Designing a nanobody against an acyl carrier protein

How can a binder cover a greasy patch bordered by negative charge? On this acyl carrier protein from Paraburkholderia, the largely helical site mixes leucine, valine and phenylalanine with aspartate and glutamate, whose carboxylates need water or polar partners.

Target: MIETAVQKAIALQFGLGDASVNLDAPLSEYDADSLDLVELVMTIEDELDIEIPDDEFGDITLGTKLAGLTGRKLVEIATKFKG

Starting nanobody: QVQLQESGGGLVQAGGSLRLSCAASGSILYREPMGWYRQAPGKEREFVAGIFRFGVTNYADSVKGRFTISRDNAKNTVYLQMNSLKPEDTAVYYCAVLELRGPGRGENRIKGADYWGQGTQVTVSS

The two are predicted to dock like this:
Amino acid sequence: MIETAVQKAIALQFGLGDASVNLDAPLSEYDADSLDLVELVMTIEDELDIEIPDDEFGDITLGTKLAGLTGRKLVEIATKFKG
Amino acid sequence: QVQLQESGGGLVQAGGSLRLSCAASGSILYREPMGWYRQAPGKEREFVAGIFRFGVTNYADSVKGRFTISRDNAKNTVYLQMNSLKPEDTAVYYCAVLELRGPGRGENRIKGADYWGQGTQVTVSS
């Protein structure tokens, strides 16, 4: 359920088909920027009805351009806050 | 409901500085995207700056390098530091709760605003 929600959010954010988004692909593969991450996290929170603390993502403005962040990592983070 | 109250506007000479503040009340807004628009006489309201989660900021090209947006989440307040002001910066400045557009072709990343303040006048004399 969490994996499916994250795959769907990634597909929506980047205009991909729903079929089998590769959760192990870095988001940089889709030319993601920091605003894409903001939107993606808010979509995941809405779909899963959870609230992820900003601290889980560090300070991405310090020159870390999503540094290999993957959908798999988002699944791991979201799982921490599933009630 | 959300209430937005701007302050810090006024008259300033070209090359001067002003700091605008926007206090939000009602709902807690520190997860919401916040920002500033401005409207000069006879022109449409235009985006100036936005601040988002994770410390992400965005600026209109016309103000980049001169204006800095920041937020104090404990005070639920957003600031716009305006340096090197020019007469063309003269406008009513509005605080806003922003609505992100999401992915899309060649479009502004910010769709508009869900809520607006009353505005504060900034006048830059030459």

Structures and outcomes here are computed, not measured, with each effect resting on a prediction model's assessment of the interface. Numbering is sequential along each chain, not by an antibody scheme. Each step alters the running best. Replaced residues belong to the binder, and the partners they touch belong to the target.

1. In CDR2, Phe54 lies against Leu37, Val38, Val41, Asp54, Phe57 and Ile60, while Gly55 grazes Thr61. What follows from Phe54 to Leu with Gly55 to Tyr? A predicted gain, and both are kept. Leucine retains most of the hydrophobic contacts and forms a backbone hydrogen bond with Asp54, while tyrosine rests on Asp54 and hydrogen-bonds to Asp55. Either could be responsible.

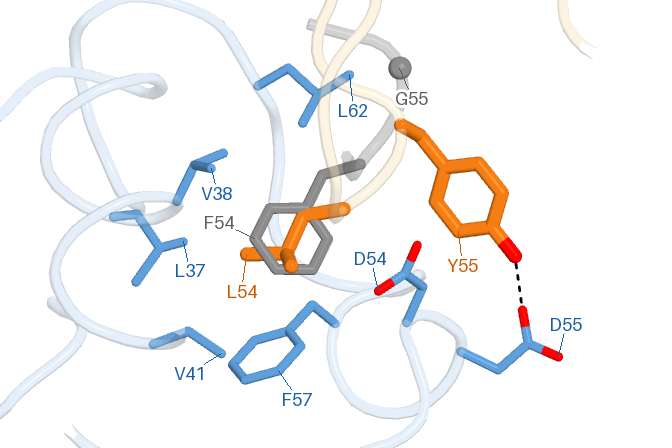
Phe54 to Leu and Gly55 to Tyr near target Val38, Asp54, Asp55 and Phe57, with old side chains gray, new ones orange and target residues blue. In every panel, a dashed line is a polar contact in that particular model; only those that persist from model to model count as bonds in the text.

2. Phe52 covers Leu35 and Val38; Arg53 forms salt bridges with Glu45 and Asp54 and hydrogen-bonds to the Ile52 backbone. How do Phe52 to Leu and Arg53 to Lys fare? They bring a large predicted loss. Lysine preserves those polar links, but leucine misses Leu35, and binder Leu54 leaves Val41. Thinner hydrophobic coverage may contribute.

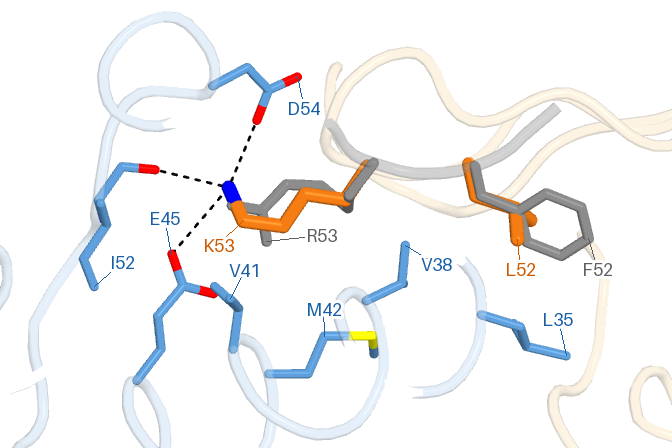
Phe52 to Leu and Arg53 to Lys near target Leu35, Val38, Glu45 and Asp54.

3. In CDR3, Arg105 hydrogen-bonds to a backbone group, and Arg109 forms salt bridges with Asp33, Asp36 and Glu39. What about Arg105 to Lys with Arg109 to Gly? The prediction is essentially unchanged, and the running best stays. Lysine has no stable partner, glycine only brushes Leu35, and binder Asn108 picks up Asp33. The lost bridges may have been worth little, perhaps because water competes for them.

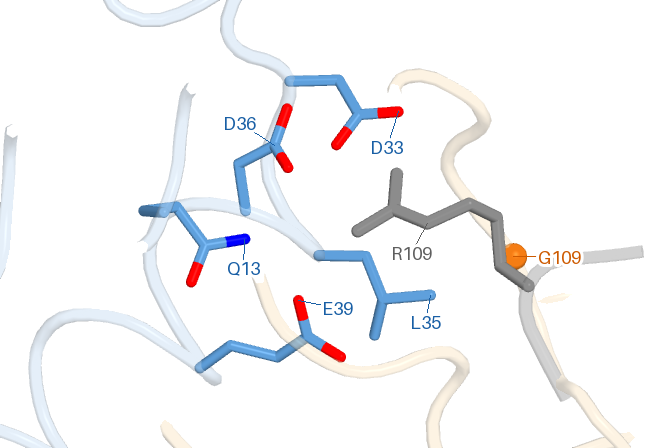
Arg109 to Gly near target Asp33, Leu35, Asp36 and Glu39.

4. Tyr55 contacts Asp54 and Asp55, Leu100 grazes Glu39, and Arg109 holds its three bridges. What comes of Tyr55 to Trp, Leu100 to Met and Arg109 to His? The result is a predicted gain, and all three carry forward. Tryptophan makes little contact, methionine settles against Glu39, and histidine fits among Asp33, Leu35, Asp36 and Glu39, hydrogen-bonding to Asp33 and Glu39. Closer CDR3 packing is a plausible cause.

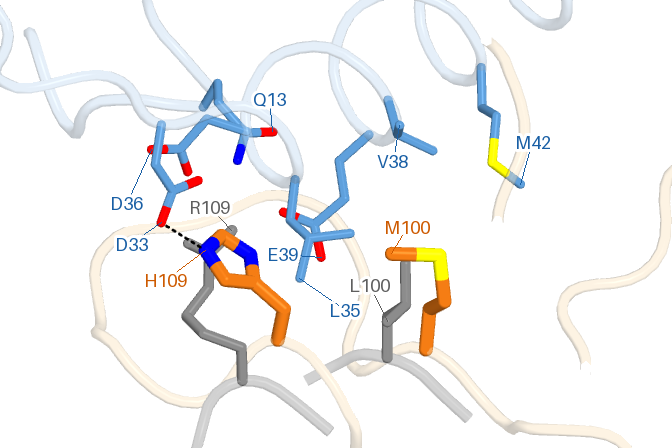
Arg109 to His and Leu100 to Met near target Asp33, Leu35, Asp36 and Glu39.

5. Tyr30 in CDR1 has no lasting target contact, and Trp55 skims Asp54 and Asp55. Where do Tyr30 to Asn and Trp55 to Tyr lead? To a predicted gain, so both join the running best. Asparagine also lacks a partner, while tyrosine lies against Asp54, Asp55, Gly58 and Leu62 and hydrogen-bonds to Asp55. Its hydroxyl-tipped ring probably suits this mixed surface, though its effect is not isolated.

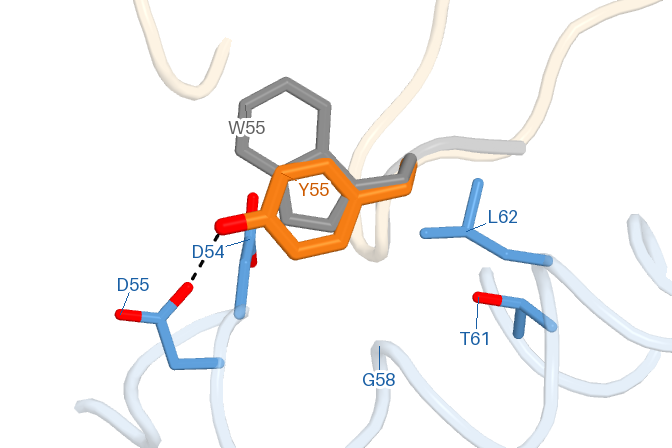
Trp55 to Tyr near target Asp54, Asp55, Gly58 and Leu62.

6. Arg53 bridges Glu45 and Asp54, Leu54 covers the hydrophobic patch, and Val56 touches Ser34, Leu35, Val38 and Thr61. What do Arg53 to Ile, Leu54 to Ala and Val56 to Ile produce? A predicted loss. Ile53 trades polar bonds for Val38 and Val41, alanine keeps its backbone bonds but packs only against Phe57, and Ile56 swaps Leu35 for Leu37. Lost charge pairing and reduced burial could both matter.

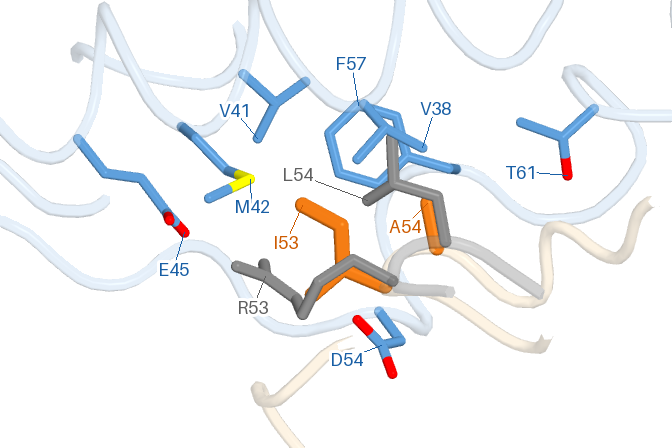
Arg53 to Ile and Leu54 to Ala near target Val41, Glu45, Asp54 and Phe57.

7. Leu54 makes backbone hydrogen bonds with Asp54 and Thr61, and Tyr55 reaches from Asp54 to Leu62. How does the design respond to Leu54 to Pro with Tyr55 to Gly? With a large predicted loss. Proline, which has no backbone NH, loses both bonds and Leu37. Glycine bonds to Thr61 but cannot supply the ring's packing, so both probably contribute.

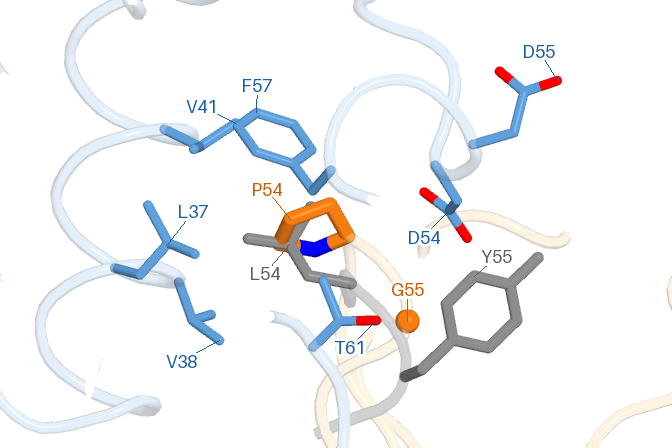
Leu54 to Pro and Tyr55 to Gly near target Leu37, Asp54, Asp55 and Thr61.

8. Arg31 pairs with Glu45, and Gly104 brushes Leu12 and Gln13. What is the effect of Arg31 to Ile with Gly104 to Thr? A predicted loss follows. Isoleucine finds no stable partner, and threonine only grazes Gln13 and Glu39. The missing salt bridge is a likely cause, though threonine might also constrain CDR3.

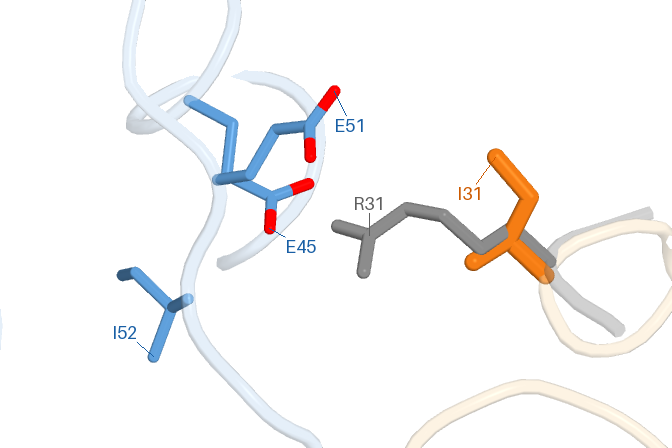
Arg31 to Ile near target Glu45, Glu51 and Ile52.

9. Val56 sits against Ser34, Leu35, Val38 and Thr61, while Gly102 skims Glu39. What happens with Val56 to Leu and Gly102 to Lys? The pair gives a predicted loss. Leucine keeps only Ser34 and Val38, and lysine engages nothing consistently, although binder Arg101 gains a bridge to Asp36. Valine's compact shape may fit better.

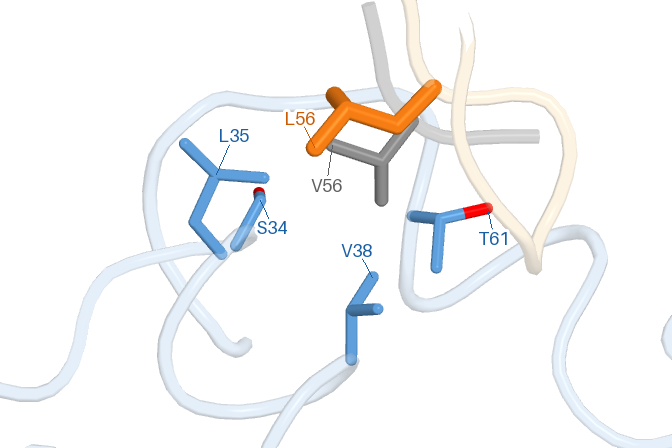
Val56 to Leu near target Ser34, Leu35, Val38 and Thr61.

10. Phe52 rests on Leu35 and Val38, and Pro103 on Leu12. How do Phe52 to Leu and Pro103 to Ser compare with the running best? They register a predicted loss. Serine leaves Leu12, and Leu35 loses contact with binder positions 52, 56 and 58. As in step 2, leucine seems to cover less than the ring did.

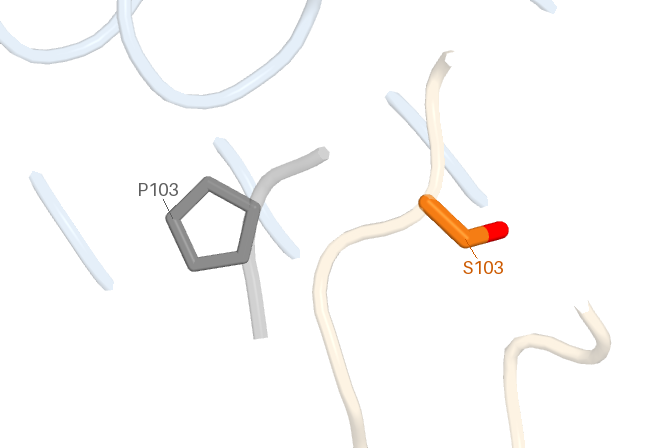
Pro103 to Ser, with the old binder laid onto the new pose and no target residue close enough to draw.

11. Arg53 links Glu45, Ile52 and Asp54, while Leu54 contacts Leu37, Val38, Val41 and Phe57. What results from Arg53 to Gly with Leu54 to Ala? The predicted loss is large. No reliable binding arrangement emerges, so new contacts cannot be read. Step 6 fared less badly with the same alanine, perhaps because its isoleucines supplied some packing.

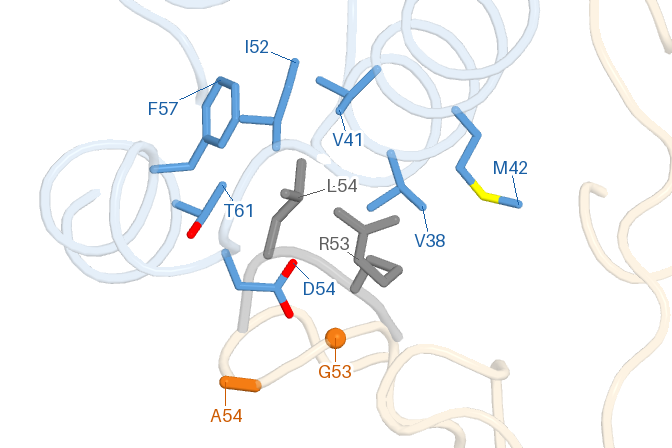
Arg53 to Gly and Leu54 to Ala, laid onto the earlier design's pose near target Val41, Ile52, Asp54 and Phe57.

12. Leu54 occupies the hydrophobic patch, and His109 sits among Asp33, Leu35, Asp36 and Glu39. What if Leu54 to Phe and His109 to Arg restore the starting residues? A large predicted loss results. Phenylalanine gives up Leu37 and the Thr61 backbone bond; arginine regains three salt bridges but packs only against Leu35. Close fit appears to outweigh added charge pairing.

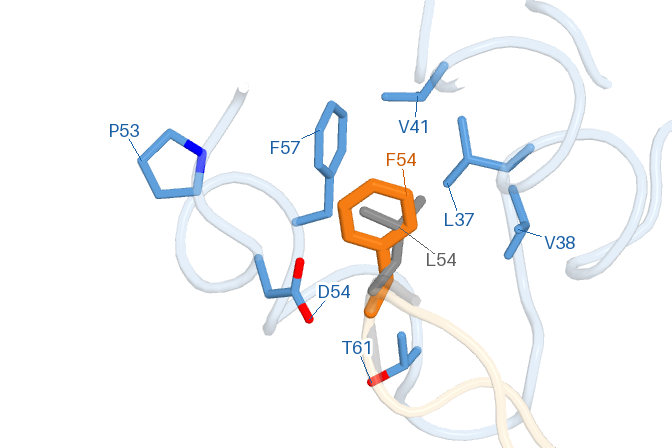
Leu54 to Phe near target Leu37, Val41, Phe57 and Thr61.

13. Leu54 and His109 hold those same contacts, and Tyr55 hydrogen-bonds to Asp55. How do Leu54 to Phe, Tyr55 to Gly and His109 to Arg work together? They yield a large predicted loss. Phenylalanine reaches Leu37 and Ile60 but lacks both backbone bonds, glycine has no lasting contact, and arginine forms its bridges. Extra room for the ring apparently does not offset what is lost.

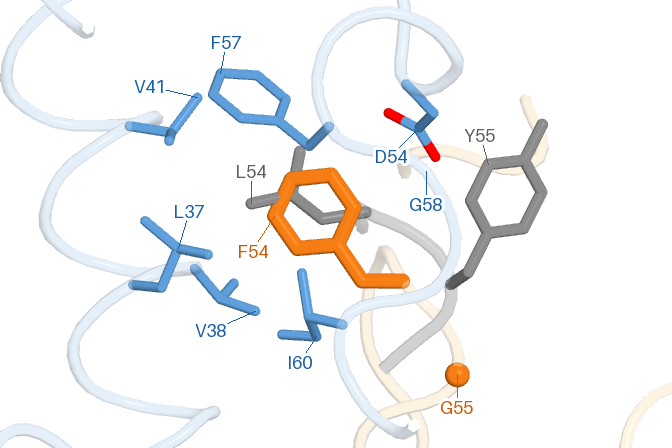
Leu54 to Phe and Tyr55 to Gly near target Leu37, Asp54, Phe57 and Ile60.

14. Leu54 lies on the hydrophobic patch, Arg105 now touches Phe14 and bonds to its backbone, and His109 bonds to Asp33 and Glu39. What about Leu54 to Tyr, Arg105 to Leu and His109 to Val? Here the predicted loss is large. Tyrosine hydrogen-bonds to Glu45, while binder Arg53 loses Asp54 and Ile52, suggesting crowding. Leucine merely grazes Asp36 and valine keeps only Leu35, so CDR3 may share the cost.

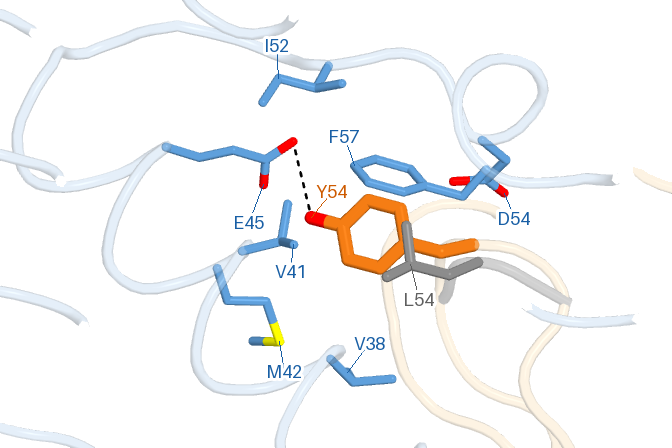
Leu54 to Tyr near target Val41, Glu45, Ile52 and Asp54.

15. Tyr55 lies against Asp54, Asp55, Gly58 and Leu62, and Arg105 against Phe14. What do Tyr55 to Glu and Arg105 to Phe bring? A predicted loss, with neither new residue holding a stable contact. The two aspartates probably repel glutamate, and phenylalanine's side chain cannot donate arginine's hydrogen bond.

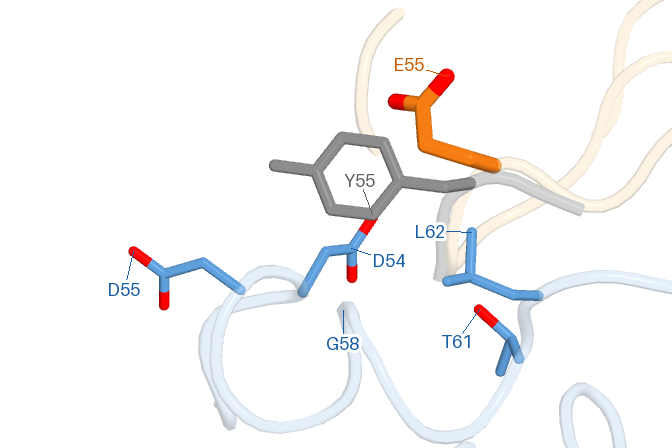
Tyr55 to Glu near target Asp54, Asp55, Gly58 and Leu62.

16. Leu54 touches Leu37, Val38, Val41, Asp54 and Phe57, while Pro103 touches Leu12. How do Leu54 to Gln and Pro103 to Thr fare? They cause a large predicted loss. Threonine retains Leu12, but glutamine contacts only Asp54, and binder Tyr55 shifts toward Val38 and Phe57, losing its Asp55 bond. A polar amide likely suits the greasy patch poorly.

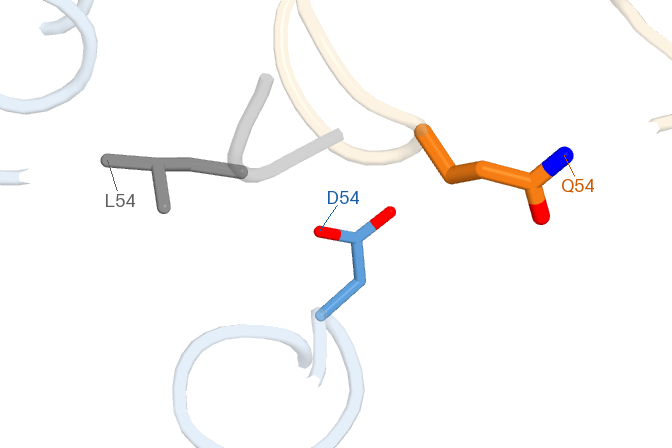
Leu54 to Gln near target Asp54, with the old binder laid onto the new pose.

The overall best comes from step 5 and carries Asn30, Leu54, Tyr55, Met100 and His109. It shows a large predicted gain over the start, with a moderately confident modelled interface.

Final nanobody: QVQLQESGGGLVQAGGSLRLSCAASGSILNREPMGWYRQAPGKEREFVAGIFRLYVTNYADSVKGRFTISRDNAKNTVYLQMNSLKPEDTAVYYCAVLEMRGPGRGENHIKGADYWGQGTQVTVSS

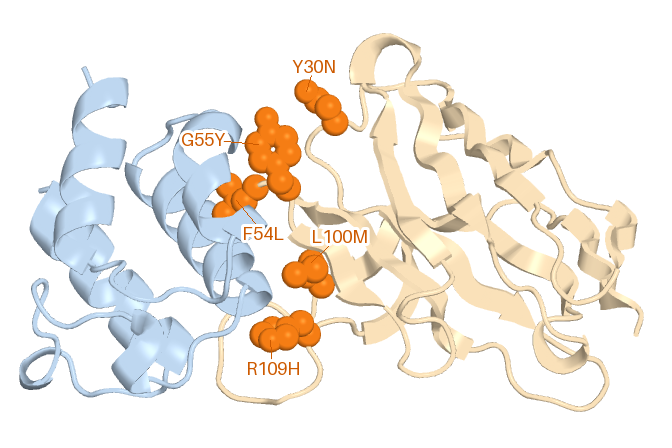
The final complex, with the target pale blue, the binder pale orange and side chains that differ from the start as orange spheres.

What does this target want? Although no replacement was tested alone, the predictions favor a hydrophobic CDR2 center: Leu54 on target Leu37, Val38, Val41 and Phe57, flanked by aromatic Phe52 and compact Val56 over Leu35 and Val38. Around it, they favor binder Arg31 and Arg53 facing Glu45, and Tyr55 hydrogen-bonding to Asp55. In CDR3, they favor His109 among the acidic residues, Met100 against Glu39 and Pro103 against Leu12. They argue against tiny, polar, aromatic or proline residues at binder position 54, glycine or glutamate at 55, and trading close packing for more salt bridges.